# Side-chain swaps in a minibinder against a DUF2507 protein

The target is a DUF2507 domain-containing protein from Bacilli.

Target sequence: MDKHIIDSPTRLGYEIIRDHVLPNILGKHEDDILYWAGKEVARKFPIFSIDELPAFFAEAGWGLLTSGKISKDEAIFLLHVEDRTLIENRSYQLEAGFIAEQFQKLNGYLTECYGEKVLKENQIRFQVKWDLKTTI

Starting binder: SGGSDSEEAELESNQALAAIQAAILLVKASGDMDVKSLDDRQMLDFFKKVAPELSPEDKEKAKSKLRKLAGESNPDTAKVLKKALKIVEDA

Computed backbone of the complex, before any changes:
Amino acid sequence: MDKHIIDSPTRLGYEIIRDHVLPNILGKHEDDILYWAGKEVARKFPIFSIDELPAFFAEAGWGLLTSGKISKDEAIFLLHVEDRTLIENRSYQLEAGFIAEQFQKLNGYLTECYGEKVLKENQIRFQVKWDLKTTI
Amino acid sequence: SGGSDSEEAELESNQALAAIQAAILLVKASGDMDVKSLDDRQMLDFFKKVAPELSPEDKEKAKSKLRKLAGESNPDTAKVLKKALKIVEDA
């Protein structure tokens, strides 16, 4: 028997956990908990450069992440999502927390990330901001 | 309807408890990994926001979990969990 078939995660398996199990357990608190969990995931799977974010997203099955504008205290990332139903119903705070923690670890400033759902573009727009006056 | 309202209130309390238990574990995991990763202000603000949604029964479960994990944690993490315990007690 091919172990790969038995042990391989499926898209449905991921969707069941991400889109049905967690929301049903957490209710209206899902966003807050996912954001913090995303930061914890970032601590367990650290990257060494922001340039590694798109590759991590692809490997984790989180989607196609592309870089937007980067300034002295802000960065923009776009997550491309083929299925609009996912955009409408899924919390992307897990990804937001992951991004925030990786930036904070790498640049040393207090960092937060906000994910905006842009339904017309089939995208999640992540705005990462760090406070140049608050070091960690 | 009173029956529907009671079931909705129970669900709301159960979800609040699940979220608080998740938050307690996330605080402990962060403190066990790196004490500097603890963000006391945002973490405690979460407990302040959610604890009032707990039924009396679920409040006791949250307090029990906080006491247990504070006792199993390093001093800095335990300090945060004890502050969270006070917040739940006062809610």

All structures and binding effects here are computed, and would need experiments to confirm them.

## 1. A19→I

With A19→I in place, the binder is predicted to bind far worse than the starting design. A19, on the binder's first helix, rests against target H29 and I33, and the variant has no reliable placement on the target. Isoleucine is also hydrophobic, so the likely problem is size: a branched side chain may not fit where a methyl group does. The start remains the running best.

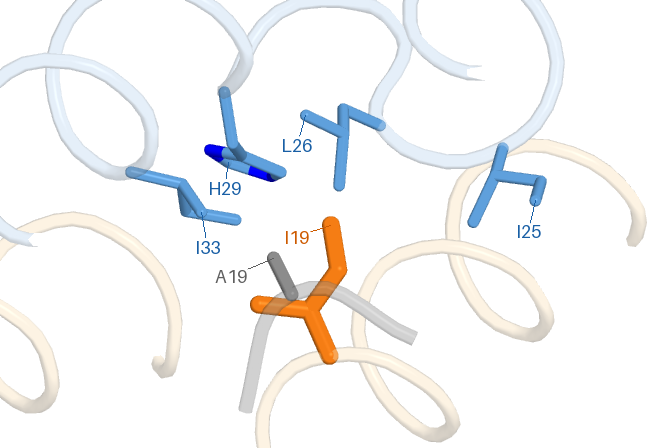
A19→I beside target I25, L26, H29 and I33, with the old side chain in gray, the new one in orange and target residues in blue. The close-ups each come from a single predicted structure, whose polar contacts are dashed; some don't hold up in repeat predictions, and the text doesn't count them.

## 2. S30→N/V50→A/E53→H

S30→N/V50→A/E53→H is predicted to be unfavorable for binding. In the running best, binder S30 hydrogen-bonds to target E40 and R43. On the second helix, V50 lies against target H29, while E53 hydrogen-bonds to that histidine and forms a salt bridge with target K28. The variant's binding mode is uncertain. Losing bulk and negative charge near K28 and H29 could explain the decline, but no swap is isolated, and the set is dropped.

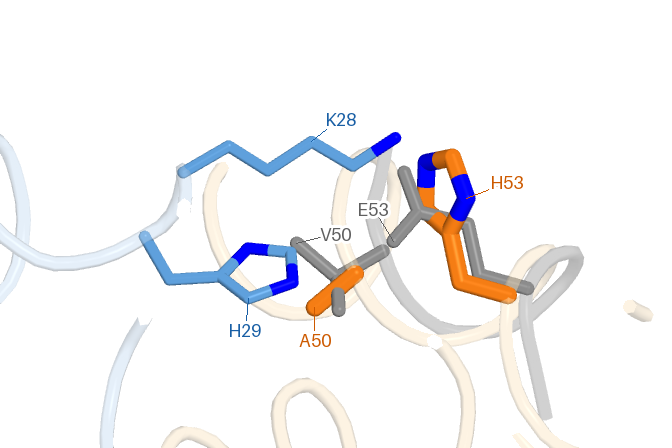
V50→A and E53→H near target K28 and H29.

## 3. M43→L

With M43→L, the binder is expected to bind about as tightly as before. Methionine and leucine both sit against target W36 from the second helix, which suggests that the tryptophan ring accepts different aliphatic partners. The running best keeps methionine.

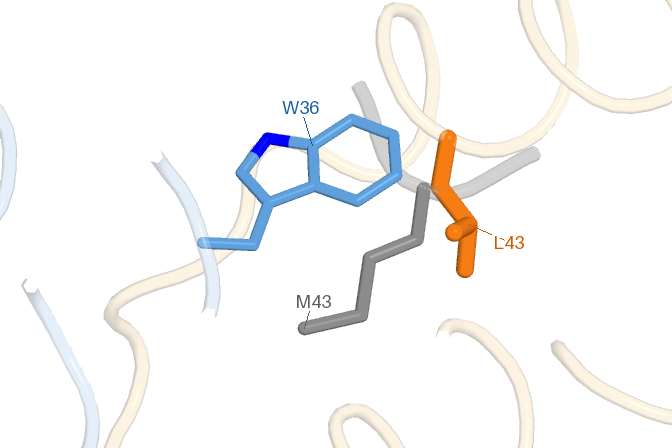
M43→L next to target W36.

## 4. Q15→S

Once Q15→S is in place, modelled binding is far worse. Q15, on the binder's first helix, hydrogen-bonds to the backbone of target N24 and lies over target L26 and G27. Serine is polar too, but probably too short to reach that backbone or cover the same surface. The variant cannot be placed with confidence, and glutamine stays.

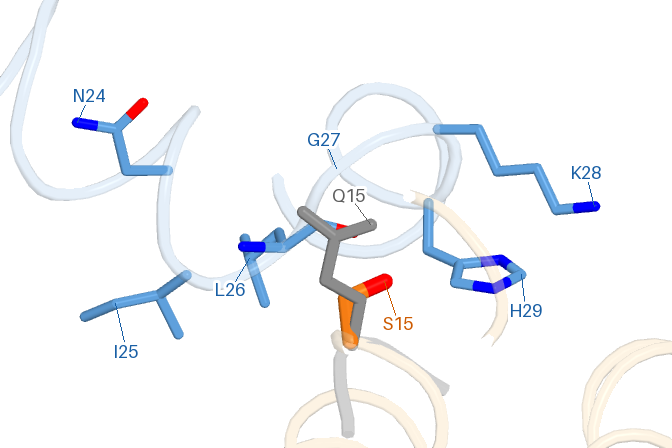
Q15→S, laid onto the earlier design's pose, with target N24 through H29.

## 5. S30→N/L38→S/M43→I

S30→N/L38→S/M43→I is computed to be strongly favorable for binding. Binder N30 keeps the hydrogen bond to target R43 but gives up the one to E40. On the second helix, L38 has no lasting contact, whereas S38 grazes target Q104, L110 and I136. I43 takes over methionine's place against target W36.

Elsewhere, binder D39 now leans on target W36 and K39 and forms a salt bridge with the lysine, while binder A23 loses contact with W36. The second helix may be seated better, though no single swap can take the credit. All three are carried forward in the new running best.

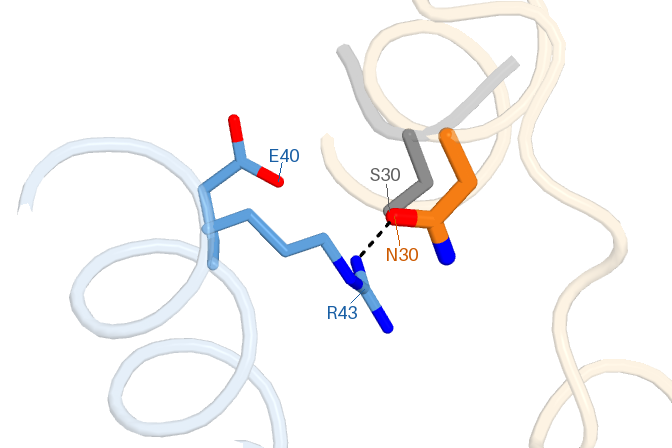
S30→N with target E40 and R43.

## 6. A23→V/L26→D/S37→D

With A23→V/L26→D/S37→D, the binder is expected to bind much less tightly. In the running best, binder A23 only brushes target I33, loop residue S37 has no stable partner, and binder L26 presses against target W36 and E40. No dependable complex emerges for the variant. L26→D is the natural suspect, since it would replace a hydrophobic contact with a negative charge beside a glutamate, but the other swaps may contribute. None is kept.

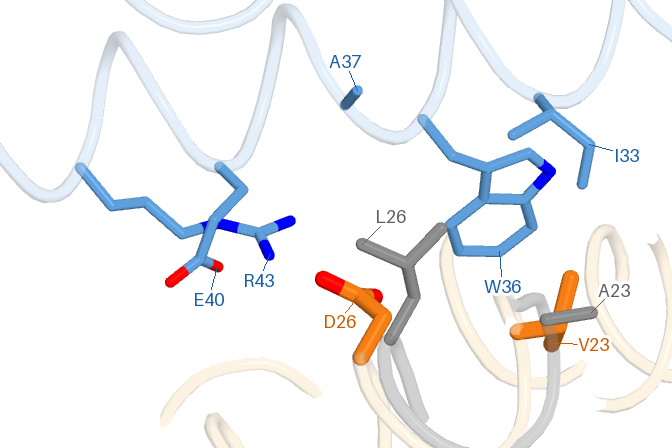
L26→D and A23→V facing target I33, W36, A37, E40 and R43.

## 7. D76→N

With D76→N in place, predicted binding is about the same. Position 76 is on the binder's fourth helix, and neither the acid nor the amide engages the target consistently. Removing this charge seems to matter little, and the running best stands.

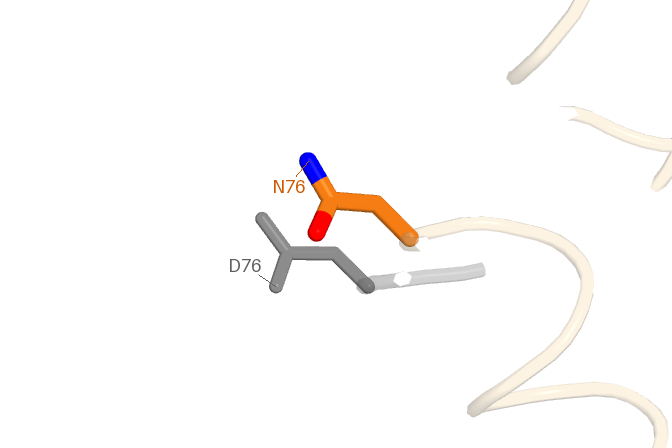
D76→N, with no target residue close enough to draw.

## 8. D40→A

D40→A is predicted to be favorable for binding. Neither residue at this second-helix position holds a contact with the target, so direct contacts do not explain the gain.

Other binder residues do shift. S38 settles against target L110, N30 trades its hydrogen bond to target R43 for simple packing, and M33 loses touch with R43. D39 leaves target W36 and approaches the like-charged E101. Alanine may steady the helix or relieve a local excess of negative charge. The swap joins the running best.

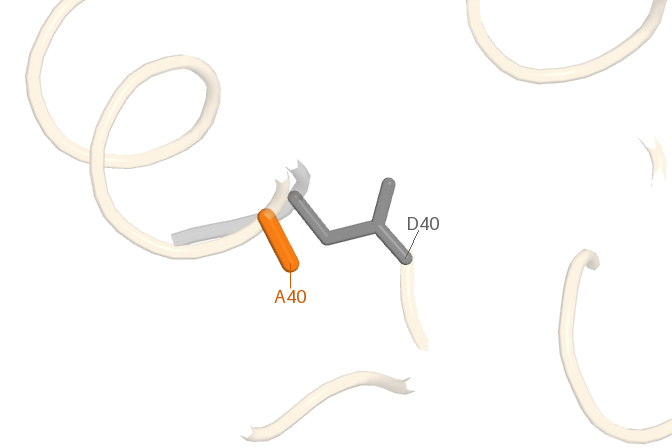
D40→A, with no target residue within drawing range.

## 9. A29→E

With A29→E, the binder is expected to bind roughly as tightly. A29, on the first helix, touches target E40, and glutamate brings a like charge close to it. The lack of a clear penalty may mean that the flexible side chain keeps its charge in water. Alanine is retained.

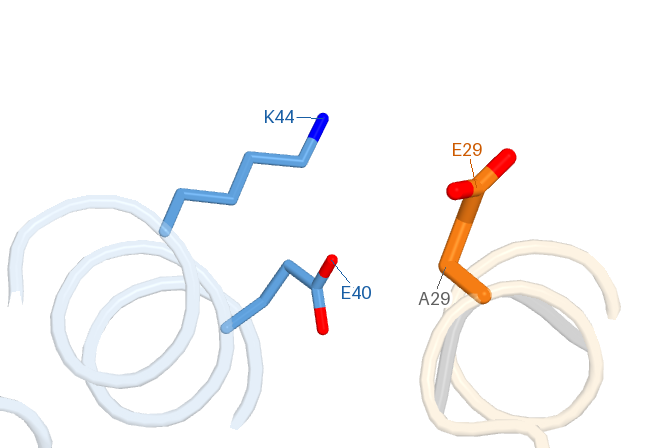
A29→E near target E40 and K44.

## 10. F46→Y

Carrying F46→Y, the binder is predicted to bind far worse. From the second helix, F46 nestles among target H29, D32, I33 and W36. Tyrosine still meets D32, I33 and W36 and hydrogen-bonds to H29, but the salt bridge from binder E12 to target K28 disappears. The added hydroxyl may crowd a snug site and shift the binder, so a new hydrogen bond need not be a net gain. Phenylalanine stays.

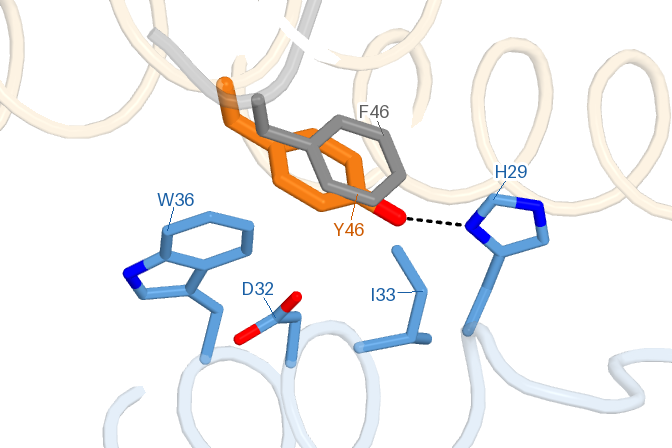
F46→Y among target H29, D32, I33 and W36.

## 11. K82→R

K82→R is computed to be essentially neutral for binding. It preserves a positive charge on the fourth helix, where neither side chain has a lasting target contact. The running best is unchanged.

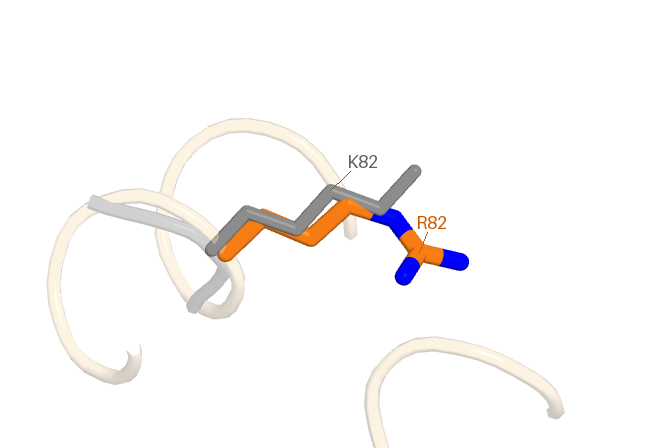
K82→R, with no target residue near enough to show.

## 12. F46→L

With F46→L, the binder is expected to bind far less tightly. Leucine keeps the contact with target D32 but loses H29, I33 and W36. The binder's E12 and D39 lose their salt bridges to target K28 and K39, and S38 no longer packs against target L110. D39 turns to target W36 and R43, apparently without making up the difference.

Together with step 10, this suggests that the site needs a broad aromatic ring with no polar addition. F46 is kept.

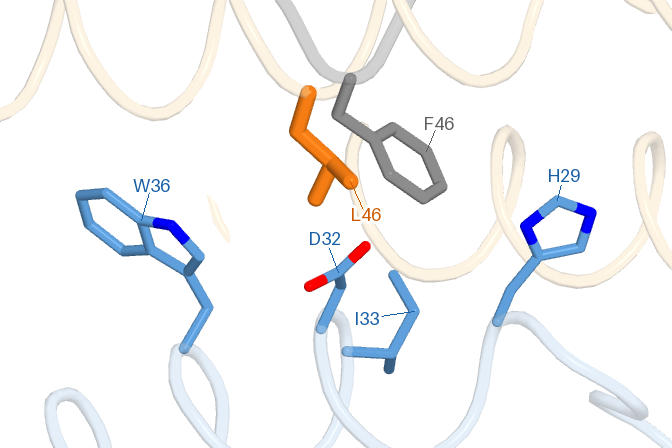
F46→L with target H29, D32, I33 and W36.

## 13. A16→D/Q42→R/E53→H

With A16→D/Q42→R/E53→H in place, modelled binding is worse. Binder A16 only skims target H29, whereas D16 hydrogen-bonds to it. On the second helix, R42 replaces glutamine's hydrogen bond to target E112 with a salt bridge. However, H53 loses glutamate's links to target K28 and H29, and binder E12 also lets go of K28. These losses plausibly outweigh the new polar contacts, although the swaps are not tested separately. The running best stands.

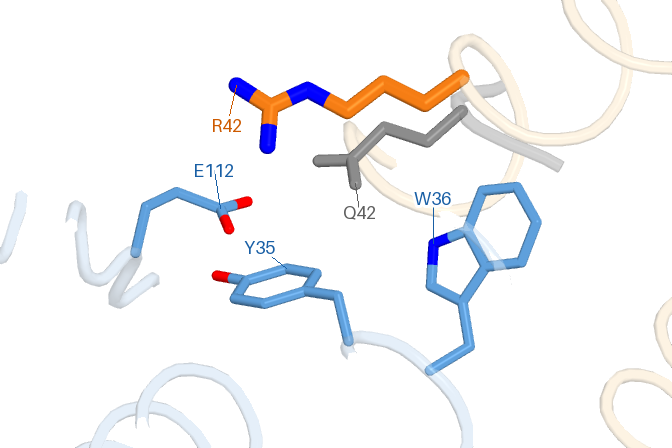
Q42→R near target Y35, W36 and E112.

## 14. A29→Y/Q42→E/E53→M

A29→Y/Q42→E/E53→M is predicted to be strongly unfavorable for binding. The variant has no trustworthy bound structure, so any explanation rests on the old contacts. Tyrosine may crowd target E40, binder E42 would face the negative charge of target E112, and methionine cannot keep the salt bridge to target K28. Any of these could contribute, and all are left behind.

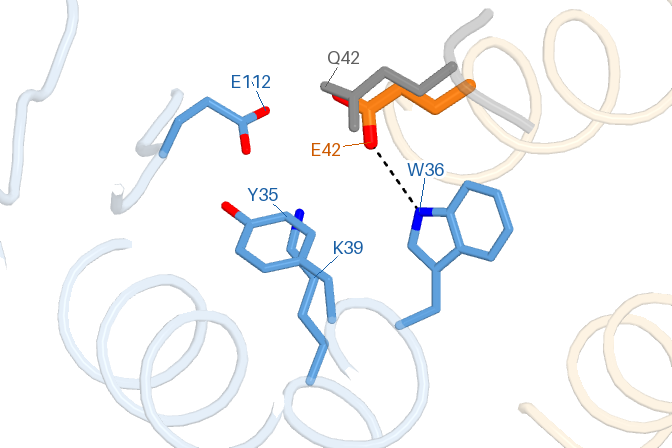
Q42→E with target Y35, W36, K39 and E112.

## 15. A22→Y/S38→Y/V50→H

With A22→Y/S38→Y/V50→H, the binder is expected to bind much more weakly. In the running best, A22 meets target I33, V50 meets target H29, and S38 lies against target L110 while hydrogen-bonding to E112. Each swap puts a ring where a compact side chain already reaches the target. Crowding is a reasonable inference, but the variant's placement is too uncertain to locate it. The smaller residues stay.

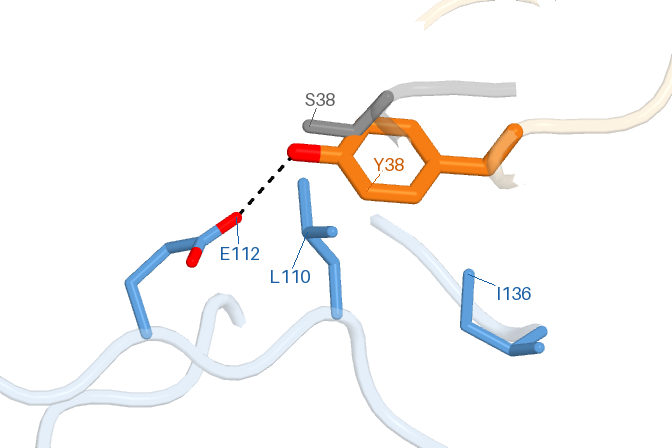
S38→Y beside target L110, E112 and I136.

## 16. Q42→R/I43→R/E53→A

With Q42→R/I43→R/E53→A in place, predicted binding is far worse. Binder R42 packs against target E112 and forms a salt bridge with it, and binder R43 still lies on target W36. A53, however, loses glutamate's hold on target K28 and H29. Binder N30 and S38 also lose their packing with target R43 and L110, and D39 loses its salt bridge to target K39.

Removing E53 and placing two arginines side by side may both cost binding, in shares that cannot be separated here. The set is not kept.

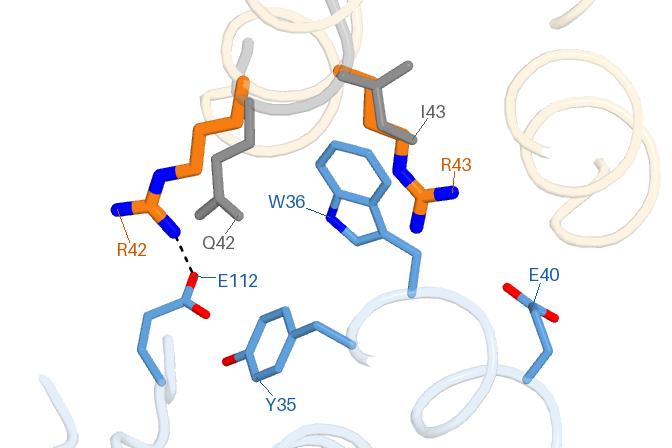
Q42→R and I43→R with target Y35, W36, E40 and E112.

## 17. A18→G

A18→G is computed to be unfavorable for binding. A18, on the first helix, lightly touches target I25 and L26, and glycine keeps only a faint contact with L26. So small a contact change may not be the whole cause, since glycine also tends to destabilize helices. Alanine remains.

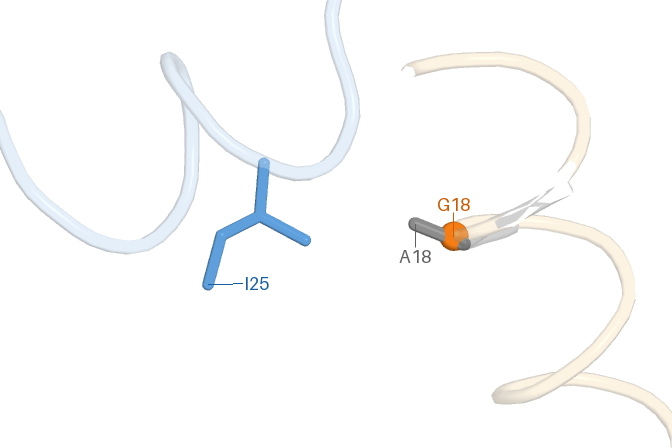
A18→G next to target I25.

## The overall best design

The best design is the one from step 8, which carries S30→N/L38→S/D40→A/M43→I. It is predicted to bind far better than the start, and its interface is modelled with confidence.

Final binder: SGGSDSEEAELESNQALAAIQAAILLVKANGDMDVKSSDARQILDFFKKVAPELSPEDKEKAKSKLRKLAGESNPDTAKVLKKALKIVEDA

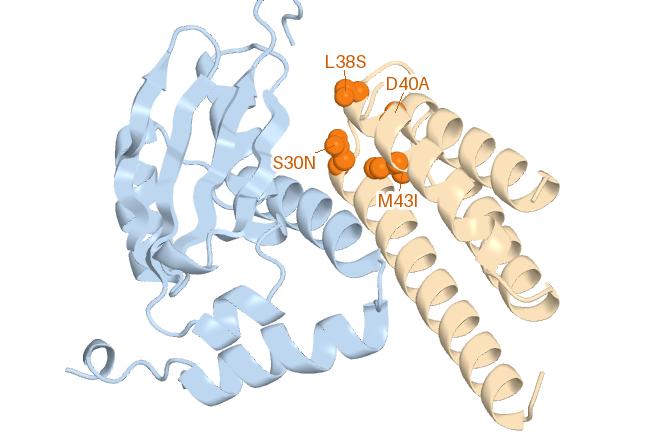
The whole final complex, with the target in pale blue, the binder in pale orange and the side chains that differ from the start as orange spheres.

## What this target wants from a binder

The predictions favor two helices fitted closely over target H29, I33 and W36. Single swaps give the clearest preferences: phenylalanine over tyrosine or leucine at binder position 46, a small alanine at 19, a glutamine at 15 that reaches the target backbone, and alanine over glycine at 18. Position 43 accepts several aliphatic side chains against W36, and alanine is preferred to aspartate at 40 despite having no steady contact.

Combined swaps give less certain guidance. They favor N30, S38 and I43 as a set, hydrophobic residues at binder positions 26 and 50, and a small one at 22. Every variant lacking binder E53 is predicted to bind worse, which argues for keeping a glutamate beside target K28 and H29.

The predictions discourage bulk at position 19, and probably rings at 22, 38 and 50 or an acid at 26. They also caution against adding a hydrogen bond or salt bridge at the expense of contacts already in place.